Improving a Small Helical Binder Against a Sulfotransferase Domain, One Swap at a Time

The surface covered here is a patch of loops and short helical stretches, mostly greasy, with phenylalanines, leucines, a proline and a valine. An aspartate and a histidine add polar spots at one side. It belongs to a sulfotransferase domain-containing protein from Alphaproteobacteria, and the sequence shown may be only one domain of it. Sulfotransferases move sulfate groups from a donor molecule onto other molecules. The binder is a 63-residue minibinder that lays two helices across the patch. Both the structures and the changes in binding described below are a model's predictions; none of them was measured.

Target sequence: MAKANLAKRIWRRTTNSIRLASVAARSDAVLVSYPKSGRTWFRFILSTYFARAFGLGLDVDLHSMFTVLPNFDMDPVRGFPAFAFGQFRPKLPLVPVSHLGHQRRLFLNRPVIFMVRDPRDLIVSAYFHATRQKHRFQGDIGQFISDRDHGLPSLVRYLNGWSAGVAARRAHVLSYENLSSNTEHETAKVLSFLGCEINLPELARAVEASRFSSMQEQERSMGLPAHDYDRSDSESLRMRRGQVGGFADYLDVKQIAMIEGTCARELTLAAKKLLASTGLPLAAC
Starting binder sequence: SEKEKWAKQRETLTFLRDVYIAIIKAAEESDDEGRDEVKAGAEFRRDYFERKLAELDAKEAAA

Backbone model:
Amino acid sequence: MAKANLAKRIWRRTTNSIRLASVAARSDAVLVSYPKSGRTWFRFILSTYFARAFGLGLDVDLHSMFTVLPNFDMDPVRGFPAFAFGQFRPKLPLVPVSHLGHQRRLFLNRPVIFMVRDPRDLIVSAYFHATRQKHRFQGDIGQFISDRDHGLPSLVRYLNGWSAGVAARRAHVLSYENLSSNTEHETAKVLSFLGCEINLPELARAVEASRFSSMQEQERSMGLPAHDYDRSDSESLRMRRGQVGGFADYLDVKQIAMIEGTCARELTLAAKKLLASTGLPLAAC
Amino acid sequence: SEKEKWAKQRETLTFLRDVYIAIIKAAEESDDEGRDEVKAGAEFRRDYFERKLAELDAKEAAA
């Protein structure tokens, strides 16, 4: 009797804006980023910390982290229905994770943790993602940079749209570069933003468990949910290299200049501020 | 203690597995479009948590 009603709710896969607005209204913040900005790494850090600090009884890994920080959608496997720890609320923060562009009707006025990465590194990572993991793009990296739907124009629109959204609400901006250089400190800022009392020993343990090499090894052994790709090819991994500044191995001088120049000309002032700690030189225009 | 930690882990993993078992059964009883995709995703998660329970059993047996 109750199983059929629960099943119908779970079965309702929808981009219904009312349902997503309801999820936003129940959330303490939404973690938002353009794809390949380091979201998986930071999601793993936070979910591991929450599991430890709140005694959830889960050793978080790449397949179970969605039960702690779900996607901001209604997918039963990885979306909001996968959030398993409502009984620990409200002390346990609810922080869904999204790649959606800014839409006030979906995100309401909820606080946002906005994660950014140097566009030069991001574009390289997105290229390998699009060609080797999703198989959505054919062509070389030069063609990818100019691609309206997958390349730099898409990133620019995303950052410009979200810069207005960030300005209109309580928000915390986190760069991949700062997270890489000072992981525990940058994570602690996010926990303070969420209003958490910080368990420093468990934070240190979560950061150690989430080191890039440990997560890359986990990916090689078990893969990522719902992906089919060559896990033995290091260029095909989702945790490919994790470097800051690795773009120089893949982009020539003209391509770098094009990315920098386009960002300087086409990003709004507010969007440029989002990238302040990434190392992208924006004075070049 | 280790025993208390393992007991909590078993409780959580069992709960998670059972949630996906219920989702599988609901998908089998549904005529909704997309039910096969939901079923397949839930089966993956059920199997995943069953493997985690088996790993926990191995740890307990080795202790």
């Amino acid at each position: 009797m109750a199983k059929a009603n629960l099943a119908k709710r779970i079965w309702r896969r929808t981009t219904n804006s009312i349902r997503l607005a309801s999820v936003a209204a129940r959330s303490d913040a939404v973690l938002v980023s353009y794809p390949k900005s380091g979201r998986t790494w930071f999601r793993f850090i936070l979910s591991t910390y929450f599991a430890r600090a709140f005694g959830l009884g889960l050793d978080v890994d790449l397949h179970s982290m969605f039960t702690v920080l779900p996607n901001f959608d209604m997918d039963p496997v990885r979306g909001f229905p996968a959030f398993a720890f409502g009984q620990f609320r409200p002390k346990l923060p609810l922080v869904p994770v999204s790649h959606l562009g800014h839409q006030r009707r979906l995100f309401l006025n909820r606080p946002v943790i906005f994660m950014v990465r140097d566009p030069r590194d991001l574009i390289v990572s997105a290229y390998f993602h699009a060609t080797r993991q999703k198989h959505r793009f054919q062509g070389d990296i030069g063609q990818f940079i100019s691609d309206r739907d997958h390349g730099l124009p898409s990133l620019v629109r995303y950052l410009n749209g979200w810069s207005a959204g960030v300005a209109a609400r309580r928000a915390h901006v986190l760069s991949y570069e700062n997270l890489s250089s000072n992981t525990e400190h940058e994570t602690a800022k996010v926990l303070s933003f969420l209003g958490c009392e910080i368990n420093l020993p468990e934070l240190a343990r979560a950061v150690e468990a989430s080191r890039f090499s440990s997560m890359q090894e986990q990916e090689r052994s078990m893969g990522l949910p719902a992906h089919d790709y060559d896990r033995s090819d290091s260029e095909s991994l989702r945790m490919r290299r994790g470097q800051v500044g690795g773009f120089a191995d893949y982009l020539d001088v003209k391509q770098i200049a094009m990315i920098e120049g386009t960002c300087a000309r086409e990003l709004t002032l507010a969007a440029k501020k989002l990238l302040a700690s990434t190392g992208l030189p924006l004075a070049a225009c | 203690s280790e025993k208390e930690k393992w007991a909590k882990q078993r409780e959580t993993l069992t709960f998670l597995r059972d949630v996906y078992i219920a989702i599988i059964k609901a998908a089998e009883e549904s005529d909704d479009e997309g039910r096969d995709e939901v079923k397949a995703g839930a089966e993956f998660r059920r199997d995943y948590f069953e493997r985690k329970l088996a790993e926990l059993d191995a740890k307990e047996a080795a202790a």

In the starting model, binder helix 1 set Thr12 against target Leu56, Gly57 and Phe85, and Leu16 against target Thr67. Binder helix 2 placed Tyr48 and Lys52 at target Asp61, while several residues near the turn between the helices leaned on target Trp11. This design was the first baseline. Each mutant was compared with the baseline of the moment and replaced it only if predicted to bind better.

1. The first mutant carried Ile23→Asn, on binder helix 1. Ile23 had rested against target Ile10, one greasy side chain on another. Predicted affinity was much lower, so the baseline stayed. The model gave no dependable placement for Asn23, so its contacts cannot be read. A likely reason is that a polar asparagine is a poor substitute for isoleucine beside a hydrophobic neighbor.

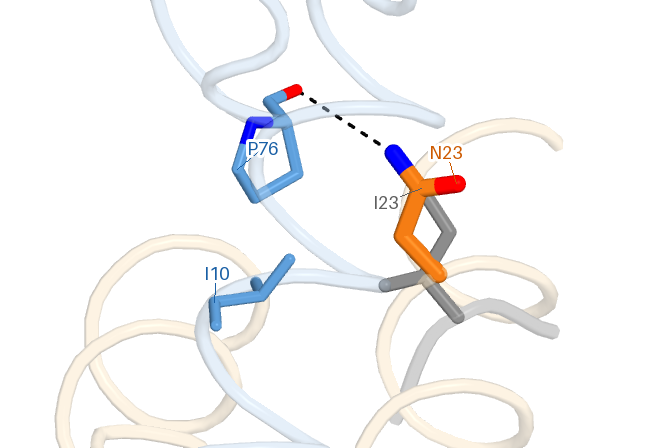
Close-up of Ile23→Asn near target Ile10 and Pro76, with the old side chain gray, the new one orange and target residues blue. The close-ups each come from a single predicted structure, whose polar contacts are dashed; a bond that most other predictions lack is treated as absent in the text.

2. Next came Ala42→Tyr, on binder helix 2, where the small alanine had only grazed target Val77. The mutant was expected to be a weaker binder, and the baseline was kept. Tyr42 did reach target Pro76, but the whole modelled placement moved. Val38 lost Pro76, Phe44 exchanged His63 for Val77, and Tyr48 no longer packed against Asp61. The bulk of tyrosine probably did not fit without disturbing its neighbors.

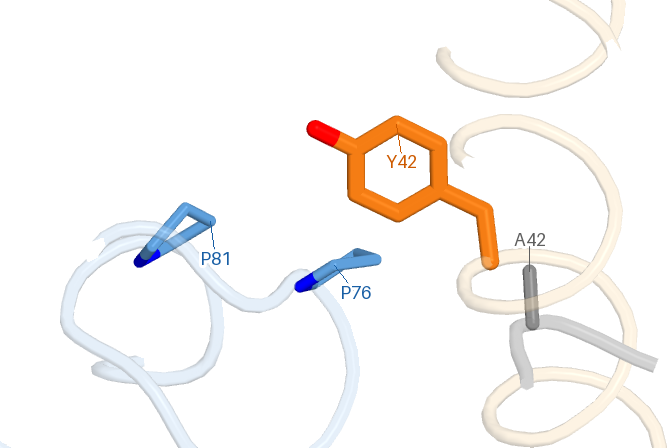
Close-up of Ala42→Tyr, with target Pro76 and Pro81 drawn.

3. The swap Arg35→Phe fell near the start of binder helix 2, where Arg35 had lain against target Trp11. The predicted effect was negative, and the baseline did not change. Phe35 found no lasting contact with the target. Elsewhere, Phe15 met target Ala84 and Asp32 formed a salt bridge with target Arg12, yet these gains did not make up the difference. Perhaps the phenylalanine simply left a hydrophobic ring without a partner.

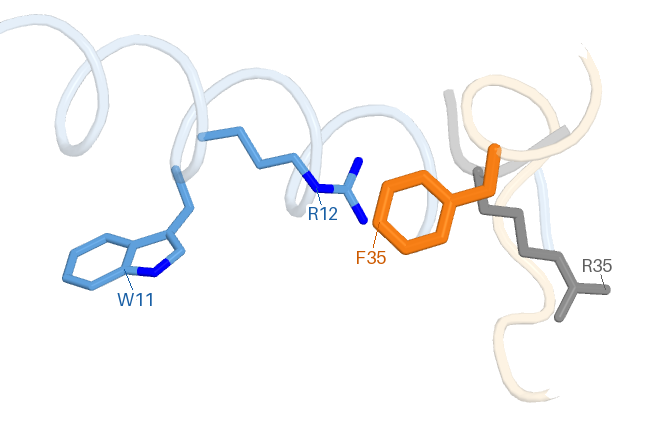
Close-up of Arg35→Phe beside target Trp11 and Arg12.

4. Val38→Thr changed a helix 2 residue that had packed on target Trp11 and Pro76. Here the modelled interaction got stronger, and the Thr38 design became the new baseline. Thr38 itself made only light contact with target Pro76 and Val77. Leu16 picked up target Leu58, while Arg45 let go of Val77. Threonine is close to valine in size but more polar; the contacts do not show why that should help.

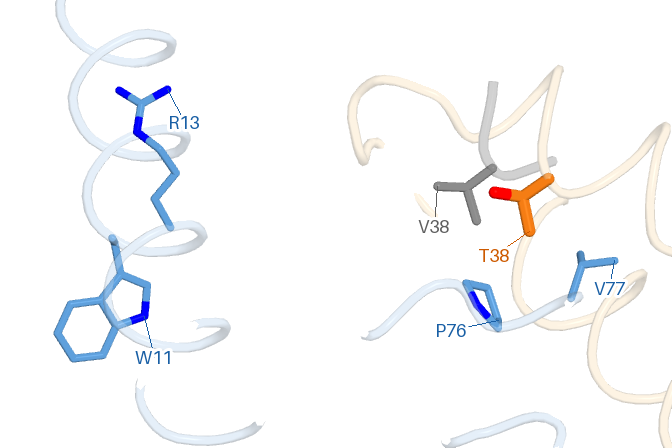
Close-up of Val38→Thr, with target Trp11, Arg13, Pro76 and Val77 drawn.

5. Position 42 was changed again, this time as Ala42→Val, with the alanine still just brushing target Val77. The result was a large predicted loss, and the Thr38 baseline remained. Val42 packed on target Pro76, and Gln9, Arg45 and Tyr48 each gained a contact. However, Tyr20 lost both its packing on Val77 and its hydrogen bond to that residue's backbone, and Leu16 lost Leu58. Even modest extra bulk at this position may be too much.

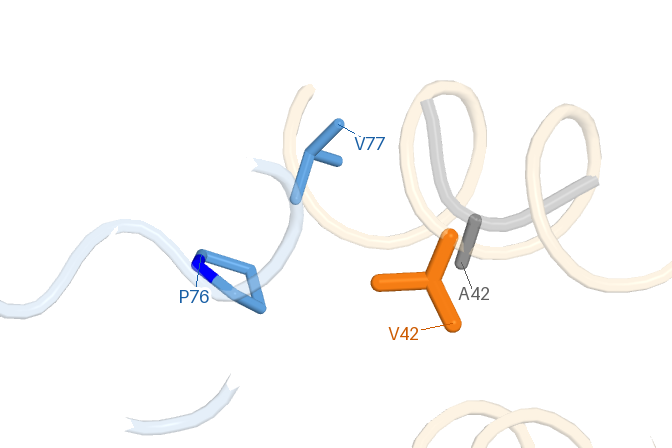
Close-up of Ala42→Val near target Pro76 and Val77.

6. The swap Val19→Ser was on binder helix 1, at a residue with no steady hold on the target. The mutant was predicted to be a stronger binder and became the baseline. In a shifted placement, Ser19 sat against target Phe80. Gln9 reached Gly57, Thr12 reached Leu56 and Tyr48 reached Ser64, while Leu16 lost Leu58 and Ile23 lost Pro76. Valine had no steady target contact to give up, which may be why a smaller, polar side chain was acceptable, but the mixed contacts do not fully explain the gain.

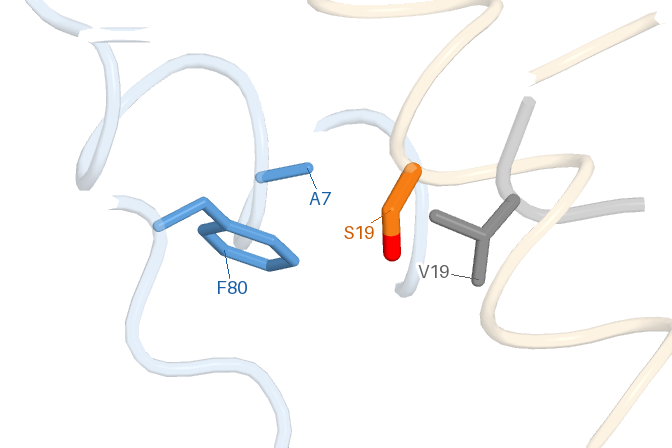
Close-up of Val19→Ser, with target Ala7 and Phe80 drawn.

7. Leu16→Met replaced one hydrophobic residue with another on helix 1. In the current baseline, Leu16 packed on target Thr67 and Phe83. Predicted affinity was lower, and the baseline held. Met16 kept Thr67 and touched Phe85 and Phe88, and Thr38 gained Pro76. Against that, Ser19 lost Phe80 and Phe49 lost Thr67. More phenylalanine contacts at the site did not bring a predicted benefit; the longer, more flexible methionine may suit this spot less well.

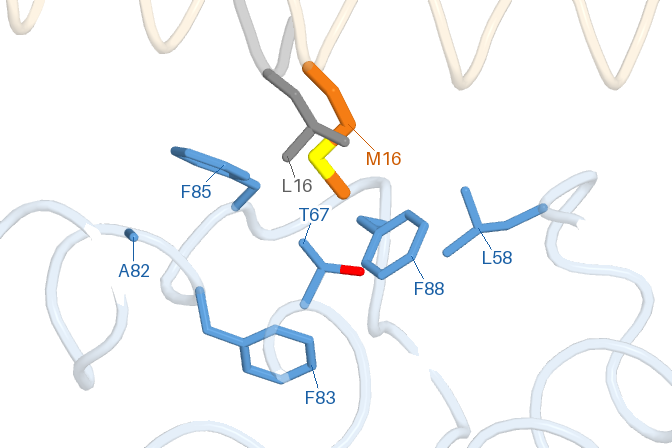
Close-up of Leu16→Met among target Leu58, Thr67, Ala82, Phe83, Phe85 and Phe88.

8. This mutant combined two helix 2 swaps, Arg45→Met and Asp47→Asn. Arg45 had packed on target Phe66 and hydrogen-bonded to the backbone of His63; Asp47 had no steady target contact. Together they gave a predicted gain, and the double mutant became the baseline. Met45 kept Phe66 without the hydrogen bond, and Asn47 still had no lasting contact. The placement shifted: Leu16 regained Leu58 and Ile23 regained Pro76, while Thr12, Ser19 and Phe49 each lost a contact. Methionine beside an aromatic ring is a plausible match, but the two swaps were not tested apart.

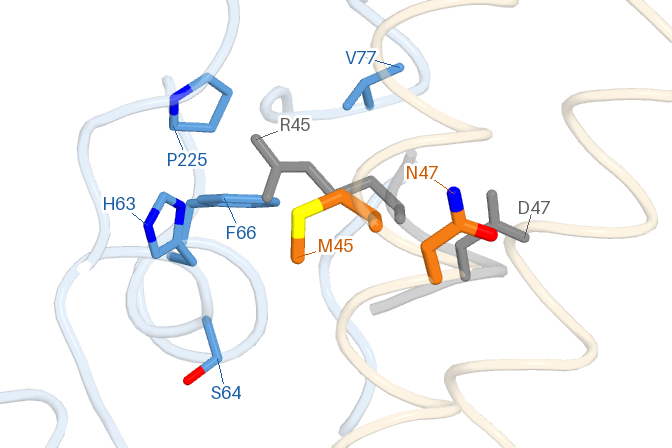
Close-up of Arg45→Met and Asp47→Asn, with target His63, Ser64, Phe66, Val77 and Pro225 drawn.

9. Met45→Asp then tested an acidic residue at the position where methionine had packed on target Phe66. The modelled interaction got weaker, and the baseline kept Met45. Asp45 formed a hydrogen bond with target His63 and a salt bridge with Arg78, and Tyr20 moved onto Phe66. Gln9, Leu16 and Ile23 each lost a contact. The new polar links seem not to have repaid the loss of hydrophobic packing.

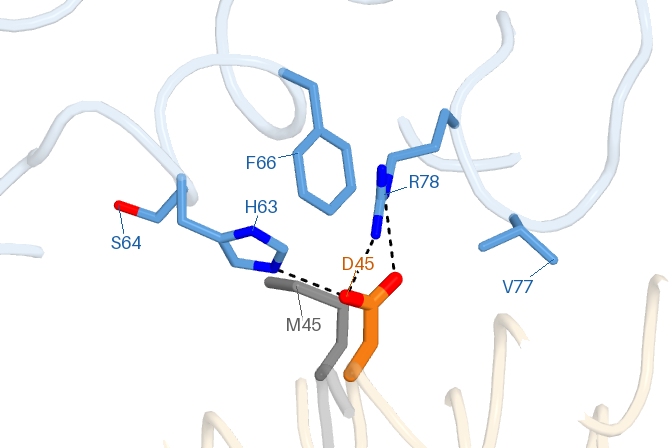
Close-up of Met45→Asp near target His63, Ser64, Phe66, Val77 and Arg78.

10. Glu33→Met lay in the loop between the helices, where Glu33 had made slight contact with target Arg12. Predicted affinity was essentially unchanged, so the swap was not carried forward. Met33 had no steady partner on the target, and Leu16 lost Leu58. Since the glutamate had so little contact to begin with, removing its charge probably cost little.

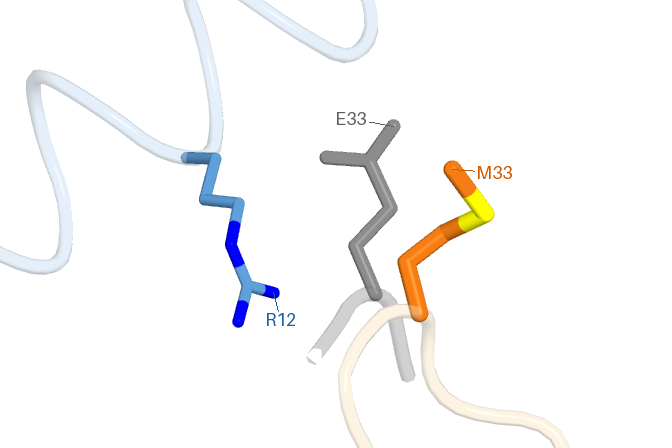
Close-up of Glu33→Met, with target Arg12 drawn.

11. Two helix 2 swaps were made together, Ala42→Met and Tyr48→Leu. Ala42 had grazed target Val77; Tyr48 had hydrogen-bonded to Asp61 and packed on Asp61, His63 and Ser64. The double mutant was expected to be a far weaker binder, and the baseline stayed. Met42 packed on Pro76 and Val77, but Leu48 kept only His63. Leu16 lost Leu58 and Thr67, and Tyr20 lost its hydrogen bond to the backbone of Val77. Leucine cannot form the side-chain hydrogen bond that tyrosine made, a likely part of the cost, though the swaps' shares cannot be separated.

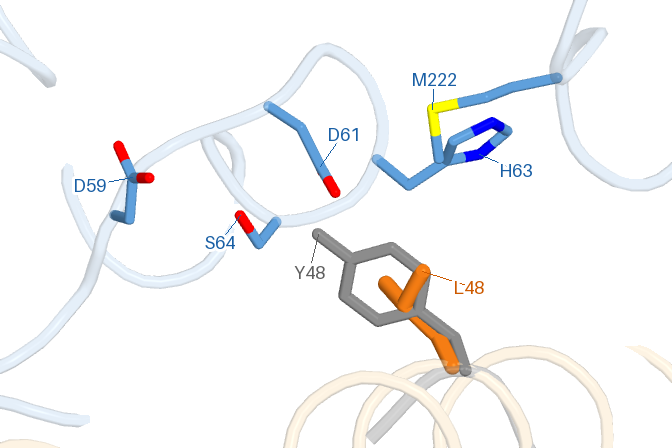
Close-up of Tyr48→Leu, with target Asp59, Asp61, His63, Ser64 and Met222 drawn.

12. Phe44→Leu shortened a helix 2 side chain that had packed on target His63. The predicted effect was close to nil, and the baseline was retained. Leu44 made no steady target contact, and Leu16 lost Leu58. The aromatic contact with His63 therefore appears to contribute little by itself.

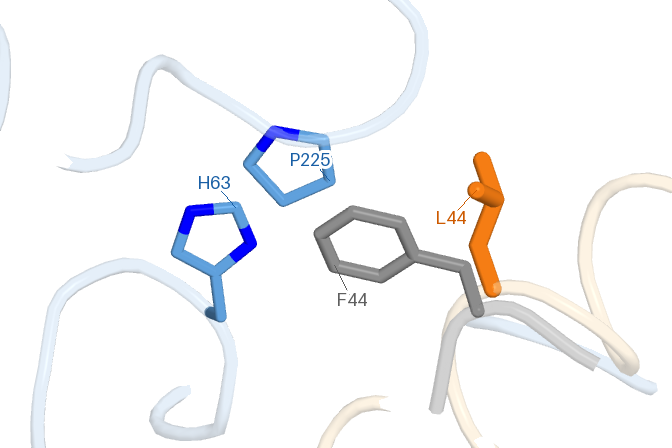
Close-up of Phe44→Leu near target His63 and Pro225.

13. Phe44→Asn put a polar side chain at the same position, again in place of the phenylalanine on target His63. The mutant was predicted to bind about as well as the baseline, which did not change. Asn44 had no lasting target contact, and Leu16 again lost Leu58. Neither a hydrophobic nor a polar replacement mattered much, which suggests a tolerant position.

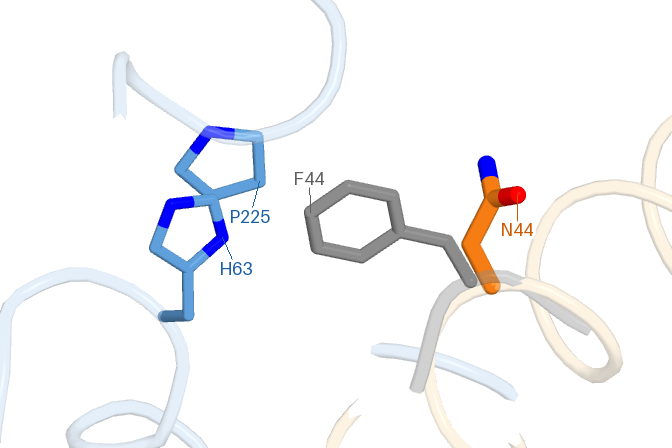
Close-up of Phe44→Asn near target His63 and Pro225.

14. Thr38→Val restored the starting residue at position 38, within a baseline that now held the other accepted swaps. Thr38 had packed on target Pro76. No clear change in affinity was predicted, so threonine stayed. Val38 also packed on Pro76, and Leu16 traded Leu58 for Ala84. The two side chains are similar in size and shared the same contact, which may be why they scored alike here.

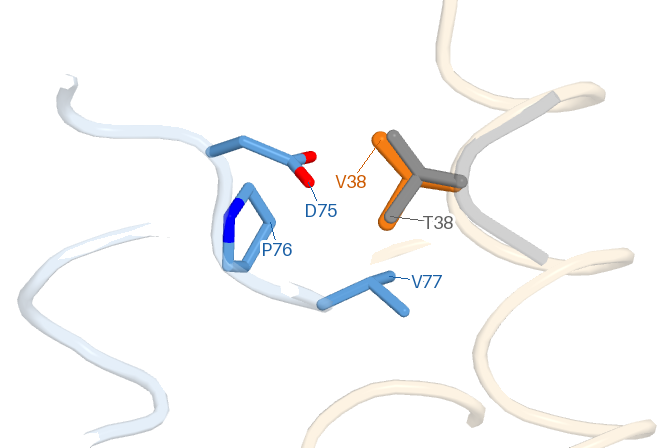
Close-up of Thr38→Val, with target Asp75, Pro76 and Val77 drawn.

The best design overall was the double mutant from paragraph 8, carrying Val19→Ser, Val38→Thr, Arg45→Met and Asp47→Asn. Its predicted affinity was much higher than that of the starting design.

Final binder sequence: SEKEKWAKQRETLTFLRDSYIAIIKAAEESDDEGRDETKAGAEFMRNYFERKLAELDAKEAAA

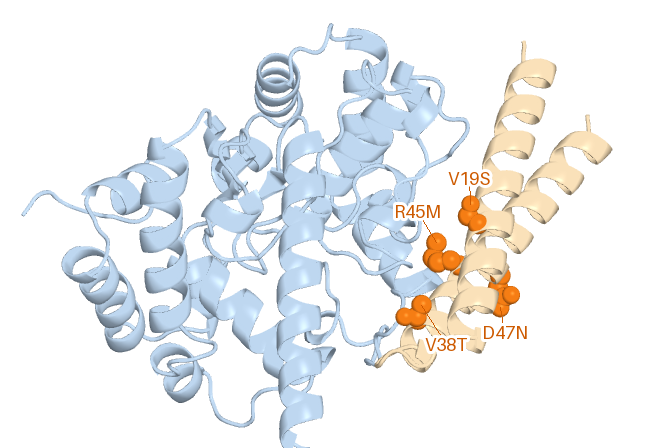
The whole final complex, with the target pale blue, the binder pale orange and the side chains that differ from the start shown as orange spheres.

What the predictions favor for this target is a snug, mostly hydrophobic helix pair with a few well-placed polar contacts. On helix 1, they favored leucine over methionine at 16 and isoleucine over asparagine at 23, facing target Thr67, Leu58 and Pro76. Serine was preferred to valine at 19. On helix 2, position 42 should stay small: tyrosine and valine were each predicted to be worse, and methionine was too when paired with Leu48. Position 45 favored methionine over aspartate, next to target Phe66; its edge over arginine was seen only alongside Asn47.

Polar contacts seemed useful at target Asp61, met by Tyr48 and Lys52, and at the backbones of Leu56 and Val77, met by Thr12 and Tyr20. That advice is softer, because Tyr48 was changed only together with Ala42, and the other three were never changed. Positions 33 and 44 looked tolerant, and threonine and valine were nearly equal at 38 in the final setting. The predictions advised against bulk at 42, a polar residue at 23, an acid at 45, and phenylalanine in place of Arg35. They also caution against counting contacts: several losing mutants gained new ones, and Leu16 lost target Leu58 in four mutants with little predicted change.